User: I want to know which surface of the Stress-response A/B barrel domain-containing protein this nanobody covers, and how mutations change the fit. Here are the sequences, each numbered straight along its chain.
Target: MSGPIRHIVMWRLRGETPDERAAARSKVKTLFEGLRGRIDGLTHIEVGVDVSDVDYACDVVLFSEFTDHAALAAYATHPEHLRVREALGDLRIGRFQVDYPIKETGA
Starting nanobody: EVQLVESGGGQVETGGSLRLSCQASGSTSSIGLMAWFRQRPGKEREFVATIIIRSGSTTYGSSVKGRFTISRDNAKSTVYLQMNSLKPEDTAVYYCYAMLILGDSWGQGTQVTVSS

In silico complex, binder last:
């Protein structure tokens, strides 16, 4: 039986102007954080927006946690998550991801 | 871009079996997982089964676990849904879905009708 999993995804986003890039970042943050409380087994969700502005930075990071592998698997195809993906359309132009188990310290 | 084509739907008696196929074409190396969903009359689309491309790991909806099996043939870029012990409540349009590195793709759907 698996334990808690951290799911981290970084995206580069479409946008030719600073205003378009800022709007894209805000849209990703709003849509994904809107899943808070609506997905069984999703125990933490936040979207960070890059402030470094170095050439190799992604635009945003999804930082999320799930109760176990089964919850993460169910999230992948959950209707609310799919609605977010549909609303984003082709806004995401690069993706990097790590999923890893969270070590529990006791109990 | 990935295109998905379903086949294998039809009418079958309660207790019977059907096998659905979904063939992917285009940029198939970008597919991370494939899945089946269904939409029963008057209901929202619901999850049926998933297979993770890299690991082969599968997950099933509670109403179909033990009766349905998702599988894939990597050489043909095809996934299958073997549906056994079919019940009238399995009557639905079944959709193939692919989650890509960037974006996703849906098939057009294939009707499955289970008669009493």

Model: The nanobody covers a helical patch of the target with Ala73, Ala76, Thr77, Leu82 and Arg85, then the loop at Gly89 and Asp90, and the stretch Arg92, Ile93, Gly94 and Arg95. It is a mostly nonpolar surface edged with positive charge. The binder's framework residues Phe37 and Phe47 sit against Thr77, Phe37 also reaching Leu82. Its CDR3 does the rest: Tyr97 hydrogen-bonds to Arg85, Met99 lies on Ala76 and Arg85, Ile101 on Arg95, and Leu102 on Arg92, Ile93 and Gly94, while Asp104 forms a salt bridge with Arg85. All structures and binding effects here are computed estimates, untested in the laboratory.

User: Take Thr50Asn + Leu100Val + Leu102Pro first. What happens?

Model: In the parent, CDR2 residue Thr50 only grazes Thr77, CDR3 residue Leu100 lightly meets Arg85 and Arg95, and Leu102 covers Arg92, Ile93 and Gly94. The mutant comes out level with the parent in silico, so the parent stays. Asn50 gains hydrogen bonds to Thr77 and the backbone of Ala73, and Pro102 shifts to Asp90. However, Gly103 loses its backbone hydrogen bond to Arg85, so gains and losses may cancel.

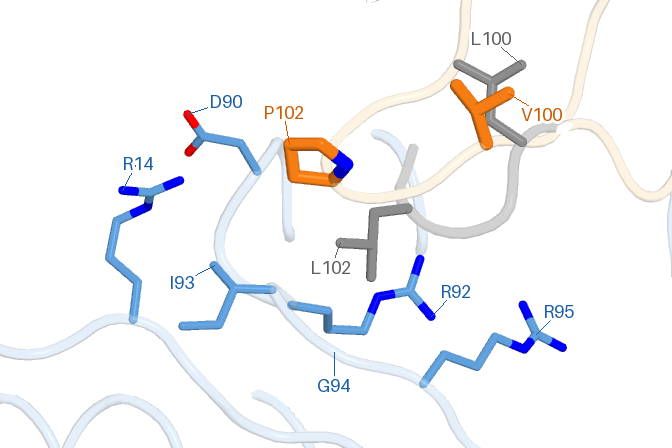
Leu102Pro and Leu100Val near target Arg92, Ile93, Gly94 and Arg95, with old side chains gray, new ones orange and target residues blue. In every panel, a dashed line is a polar contact in that particular model; the text follows the consensus of the predictions, so the two can differ.

User: And Tyr97Glu + Gly103Trp, both in CDR3?

Model: Both positions address the target's Arg85, Tyr97 by a hydrogen bond and Gly103 through its backbone. The calculation strongly disfavors the pair, and the parent is kept. The model gives no reliable placement, so new contacts can't be read. Glutamate's charge should suit an arginine, so the bulk of tryptophan in place of glycine is one possible culprit.

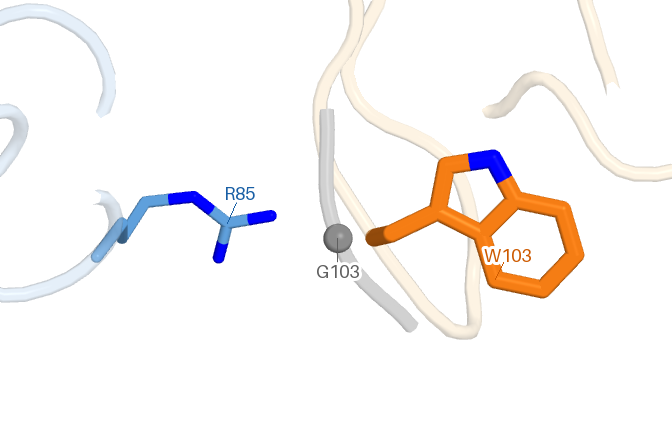
Gly103Trp beside target Arg85, with the variant laid onto the earlier design's pose.

User: What about Tyr97Ala + Asp104Gln?

Model: Here the hydrogen bond from Tyr97 and the salt bridge from Asp104, both to Arg85, are at stake. The mutant underperforms the unchanged parent by a wide margin in silico. Its interface isn't confidently modeled, but alanine can't replace tyrosine's side-chain hydrogen bond, and neutral glutamine can't form a salt bridge. Which matters more is unresolved.

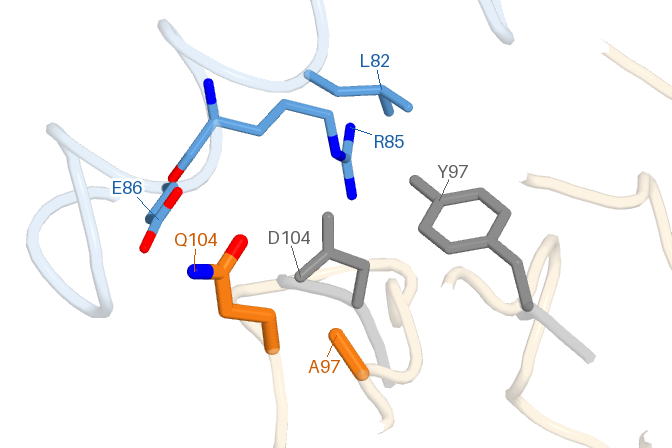
Asp104Gln and Tyr97Ala near target Leu82, Arg85 and Glu86.

User: Next, Leu102Tyr + Asp104Ile?

Model: Leu102 rests on Arg92, Ile93 and Gly94, and Asp104 pairs with Arg85. The result is a large predicted loss, leaving the parent in place. No dependable contacts emerge for either new residue. Isoleucine removes the negative charge facing Arg85, a likely part of the problem, though tyrosine's share is unknown.

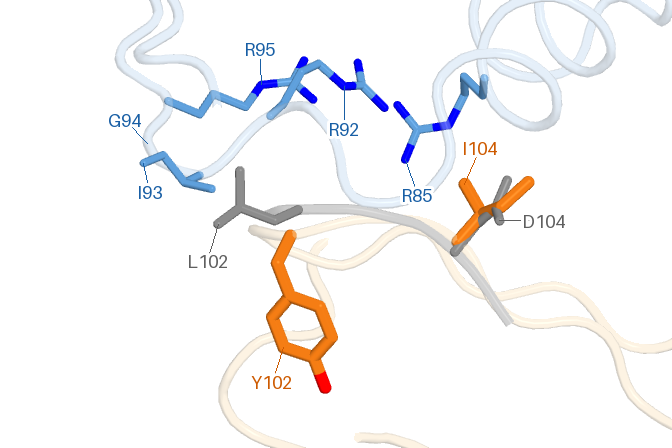
Leu102Tyr and Asp104Ile near target Arg85, Arg92, Ile93, Gly94 and Arg95, laid onto the earlier design's pose.

User: Suppose the charge stays: Gly103Phe + Asp104Glu?

Model: Gly103 offers Arg85 a backbone hydrogen bond, and Asp104 a salt bridge. Even so, the mutant falls far below the parent in the calculation, and the parent remains. The pose is too uncertain to show what the new side chains touch. Glutamate is longer than aspartate and phenylalanine far bulkier than glycine, so size may be the trouble in either place.

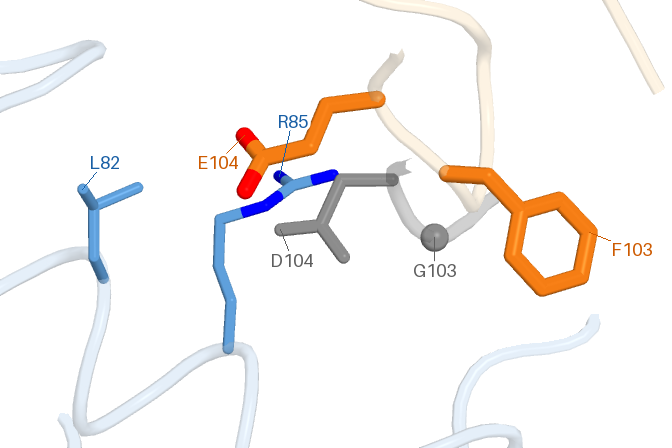
Asp104Glu and Gly103Phe near target Leu82 and Arg85.

User: Now a smaller pair, Thr50Ser + Gly103Ser?

Model: Thr50 has only slight contact with Thr77, while Gly103 makes its backbone hydrogen bond to Arg85. This mutant outperforms the parent in silico and becomes the new parent, carrying Ser50 and Ser103. Both direct contacts persist. Elsewhere, Leu33 of CDR1 now packs against Thr77 and Leu100 adds a backbone hydrogen bond to Arg85, though Met99 leaves Ala76. Small residues seem to be tolerated at both sites, but the separate effects are unknown.

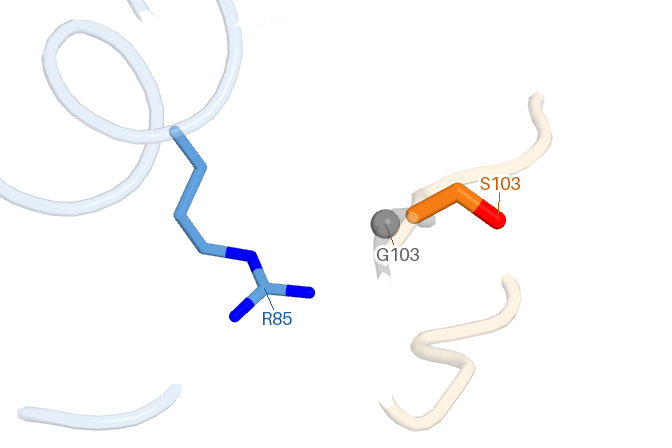
Gly103Ser beside target Arg85.

User: From there, Ser50Thr + Met99Glu + Ile101Gln?

Model: Ser50 grazes Thr77, Met99 lies on Arg85, and Ile101 lies on Arg95. The calculation disfavors the trio, so the parent stands. Curiously, Glu99 gains a salt bridge with Arg95 while still lying on Arg85, and Gln101 gains hydrogen bonds with Arg95. Against that, Leu33 loses its packing on Thr77 and Leu100 its backbone hydrogen bond to Arg85. Perhaps the added polar groups cost more than they return.

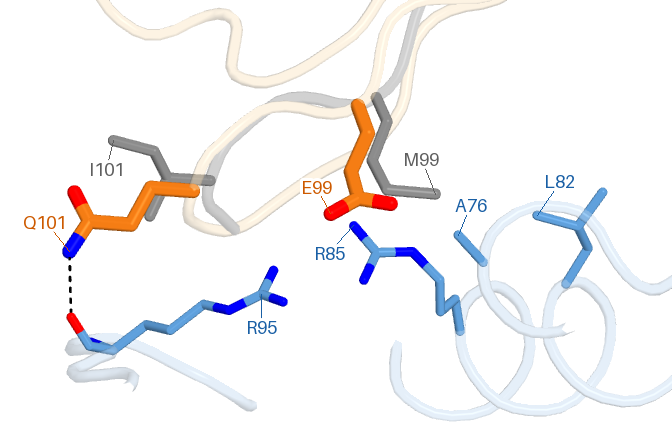
Met99Glu and Ile101Gln near target Ala76, Leu82, Arg85 and Arg95.

User: How does Tyr97Lys + Leu100Ile + Asp104Thr fare?

Model: In this parent Tyr97 lightly meets Leu82 and Arg85, Leu100 gives Arg85 a backbone hydrogen bond, and Asp104 holds its salt bridge there. A steep predicted loss follows, and the parent is retained. The modeled interface is unreliable, but the charges offer a reason: lysine brings a positive charge toward Arg85 while threonine takes the negative one away.

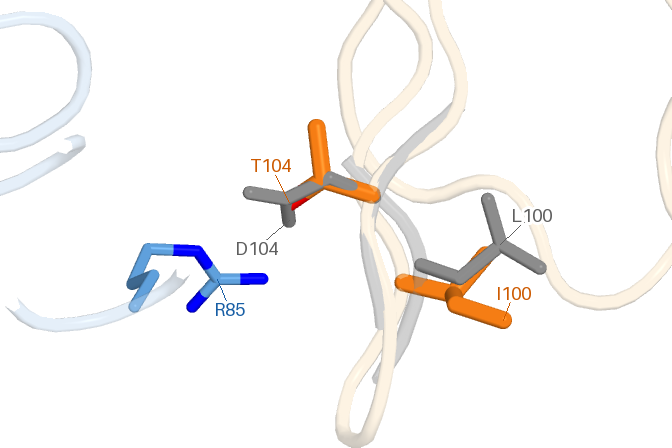
Leu100Ile and Asp104Thr near target Arg85, laid onto the earlier design's pose.

User: Would aromatics serve at the neighboring sites, as in Met99Trp + Leu100Tyr?

Model: Met99 covers part of Arg85, and Leu100 reaches the same arginine through its backbone. The double mutant underperforms heavily in silico, and the parent is unchanged. Nothing certain can be said about the new contacts. Two bulky rings side by side may crowd this part of the loop, but neither was tested alone.

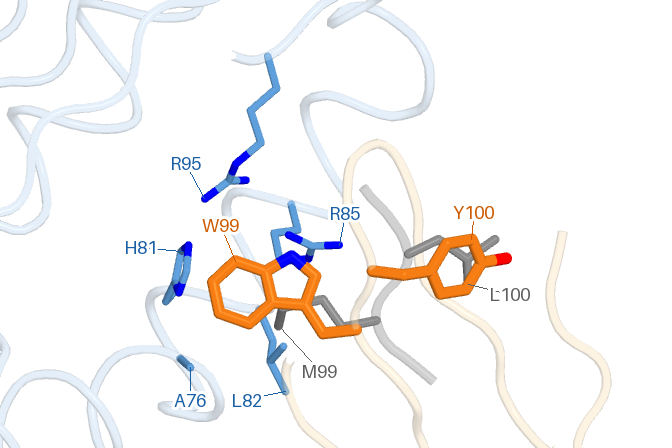
Met99Trp and Leu100Tyr near target Ala76, His81, Leu82, Arg85 and Arg95.

User: And Leu100Met + Leu102Pro + Ser103Thr?

Model: Leu100 and Ser103 each give Arg85 a backbone hydrogen bond, and Leu102 covers Arg92, Ile93 and Gly94. The triple mutant is favored by the calculation, so Met100, Pro102 and Thr103 join the parent. Pro102 now packs on Asp90 and Ile93, Thr103 lightly meets Gly89 and Asp90, and Met100 stays near Arg85. Tyr97 regains its hydrogen bond to Arg85 and Ile101 reaches Gly94, while Leu33 loses Thr77. Proline's rigidity might steady the loop, but the contacts can't assign the credit.

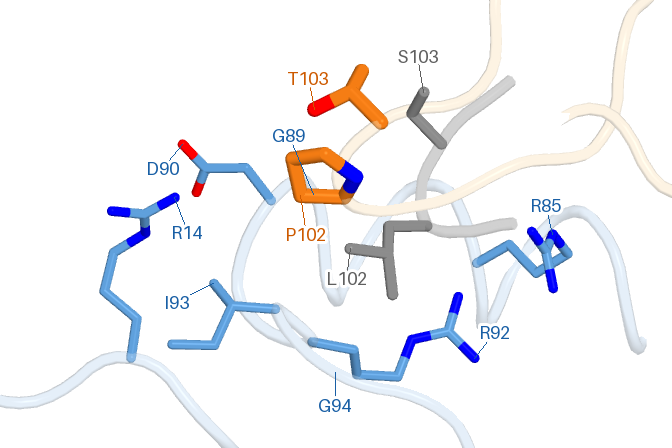
Leu102Pro and Ser103Thr near target Arg85, Gly89, Asp90, Arg92, Ile93 and Gly94.

User: With that parent, what does Leu33Trp + Tyr97Lys do?

Model: Leu33 makes slight contact with Ala76 and Thr77; Tyr97 packs on Leu82 and hydrogen-bonds to Arg85. The prediction is a severe loss, and the parent holds its place. No trustworthy pose shows where the new residues go. Lysine's positive charge near Arg85 is a plausible cause, with tryptophan's bulk as another.

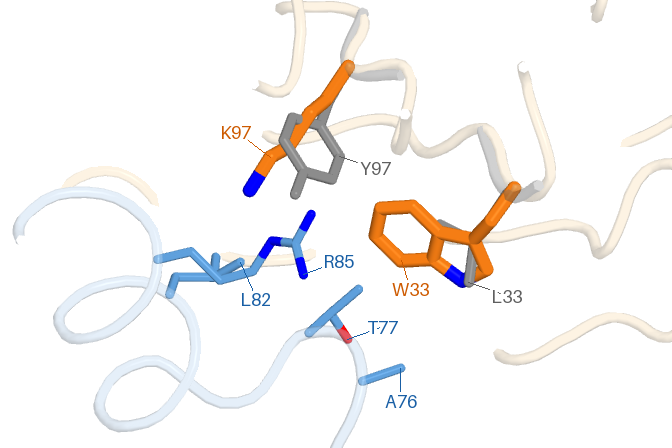
Leu33Trp and Tyr97Lys near target Ala76, Thr77, Leu82 and Arg85, laid onto the earlier design's pose.

User: Then Tyr97Trp + Thr103Leu?

Model: Tyr97 has the same two contacts, with Leu82 and Arg85, and Thr103 just meets Gly89 and Asp90. The pair brings a predicted gain, and the parent now carries Trp97 and Leu103. Trp97 gives up the hydrogen bond to Arg85 but spreads over Thr77 and Leu82, while Leu103 packs more fully on Gly89 and Asp90. Greater nonpolar contact probably helps, though the two effects aren't separated.

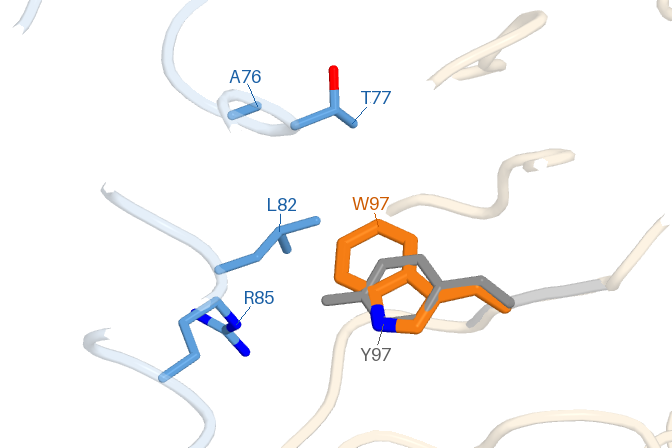
Tyr97Trp near target Ala76, Thr77, Leu82 and Arg85.

User: What follows from Pro102His + Asp104Val?

Model: Pro102 lies on Asp90, and Asp104 keeps its salt bridge with Arg85. The calculation disfavors this mutant strongly; the parent stays. Its contacts can't be confidently assigned. Valine has no charge to offer Arg85, which may explain much of the drop, while histidine's part is unclear.

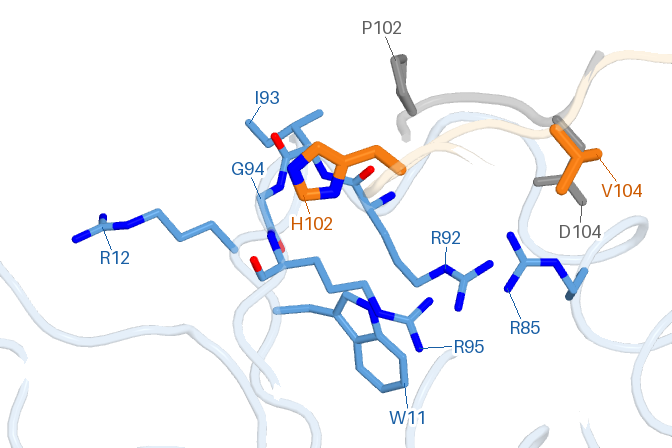
Pro102His and Asp104Val near target Arg85, Arg92, Ile93, Gly94 and Arg95, laid onto the earlier design's pose.

User: And Met100Asp + Asp104Glu, which adds acid near Arg85?

Model: Met100 touches that arginine only lightly, whereas Asp104 pairs with it. In silico the mutant ranks far below the parent, which is kept. The placement is again unresolved. Extra negative charge evidently isn't enough; glutamate's added length or the loss of nonpolar Met100 could be to blame.

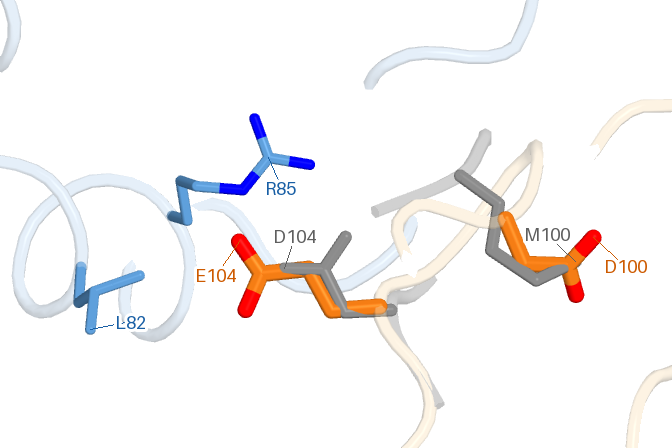
Asp104Glu and Met100Asp near target Leu82 and Arg85, laid onto the earlier design's pose.

User: What about a purely nonpolar swap, Ile101Leu + Pro102Val?

Model: Ile101 packs on Gly94 and Arg95, and Pro102 on Asp90. Despite the similar chemistry, a large predicted loss results, and the parent remains. Leu101 keeps only a backbone hydrogen bond to Arg95; Val102 moves to Arg92, packing there and making a backbone hydrogen bond. Side-chain shape, more than polarity, seems to matter here.

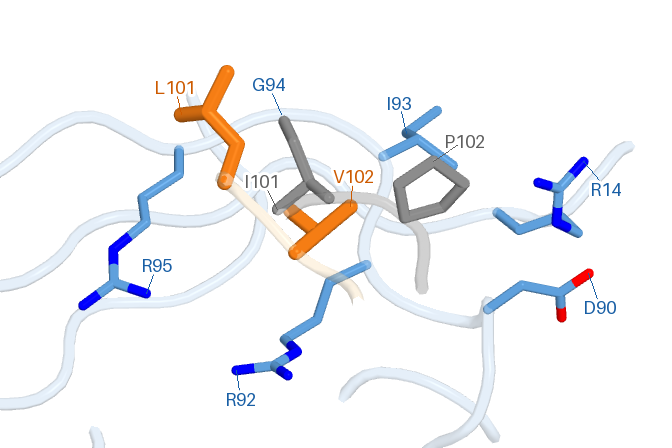
Pro102Val and Ile101Leu near target Asp90, Arg92, Ile93, Gly94 and Arg95.

User: And Thr59Ser + Pro102Thr + Asp104Glu?

Model: Thr59 of CDR2 brushes Ala73, Pro102 packs on Asp90, and Asp104 binds Arg85. The trio underperforms by a large margin in silico, so the parent is untouched. No firm contacts can be read. Thr59Ser is a small change at a marginal contact, so the other two mutations look likelier to matter, but that is inference.

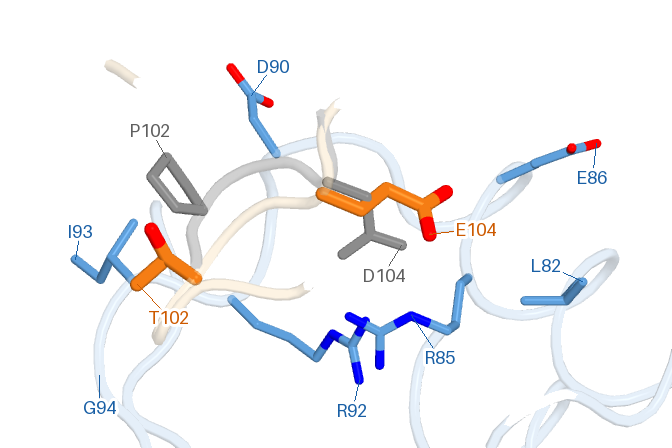
Pro102Thr and Asp104Glu near target Arg85, Asp90, Arg92, Ile93 and Gly94, laid onto the earlier design's pose.

User: Which design is best overall, and what does this target want from a binder?

Model: The best is the parent carrying Thr50Ser, Tyr97Trp, Leu100Met, Leu102Pro and Gly103Leu. It is predicted to be far better than the start, with moderate confidence in its interface.
Final design: EVQLVESGGGQVETGGSLRLSCQASGSTSSIGLMAWFRQRPGKEREFVASIIIRSGSTTYGSSVKGRFTISRDNAKSTVYLQMNSLKPEDTAVYYCWAMMIPLDSWGQGTQVTVSS

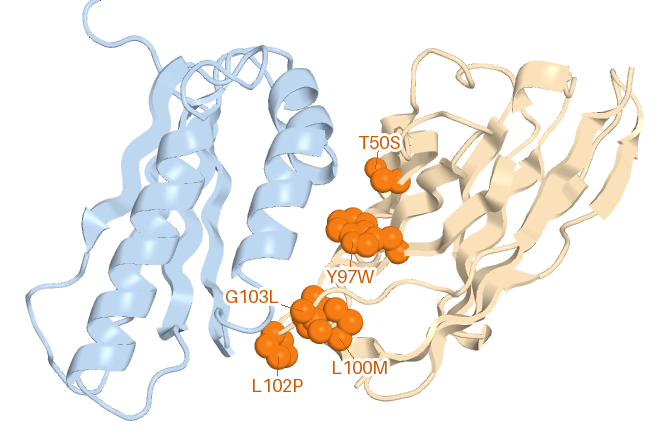
The whole final complex, target pale blue and binder pale orange, with side chains that differ from the start as orange spheres.

The predictions favor a nonpolar CDR3 surface anchored by one acid. Position 97 suits a broad aromatic: Trp97 joins Phe37 and Phe47 over Thr77 and Leu82, while alanine, glutamate and lysine appear only in failing combinations. Asp104 is best left alone, since every mutant that replaces it, even with glutamate, falls far behind, though always alongside other mutations.

Keep Met99 on Arg85 and Ile101 on Gly94 and Arg95; the polar and bulky replacements tried at 99, and glutamine or leucine at 101, all sit in losing mutants. Proline at 102, against Asp90, appears in one tie and one gain, whereas tyrosine, histidine, valine and threonine there accompany large losses. Position 103 accepts serine, threonine and then leucine, which covers Gly89 and Asp90, but the large aromatics coincide with failure. At 100, methionine fits the best design, and isoleucine, tyrosine and aspartate don't fare well. Above all, avoid placing positive charge near Arg85 or trading nonpolar contact for polar groups. Because the mutations came in groups, these are leanings, not proven rules.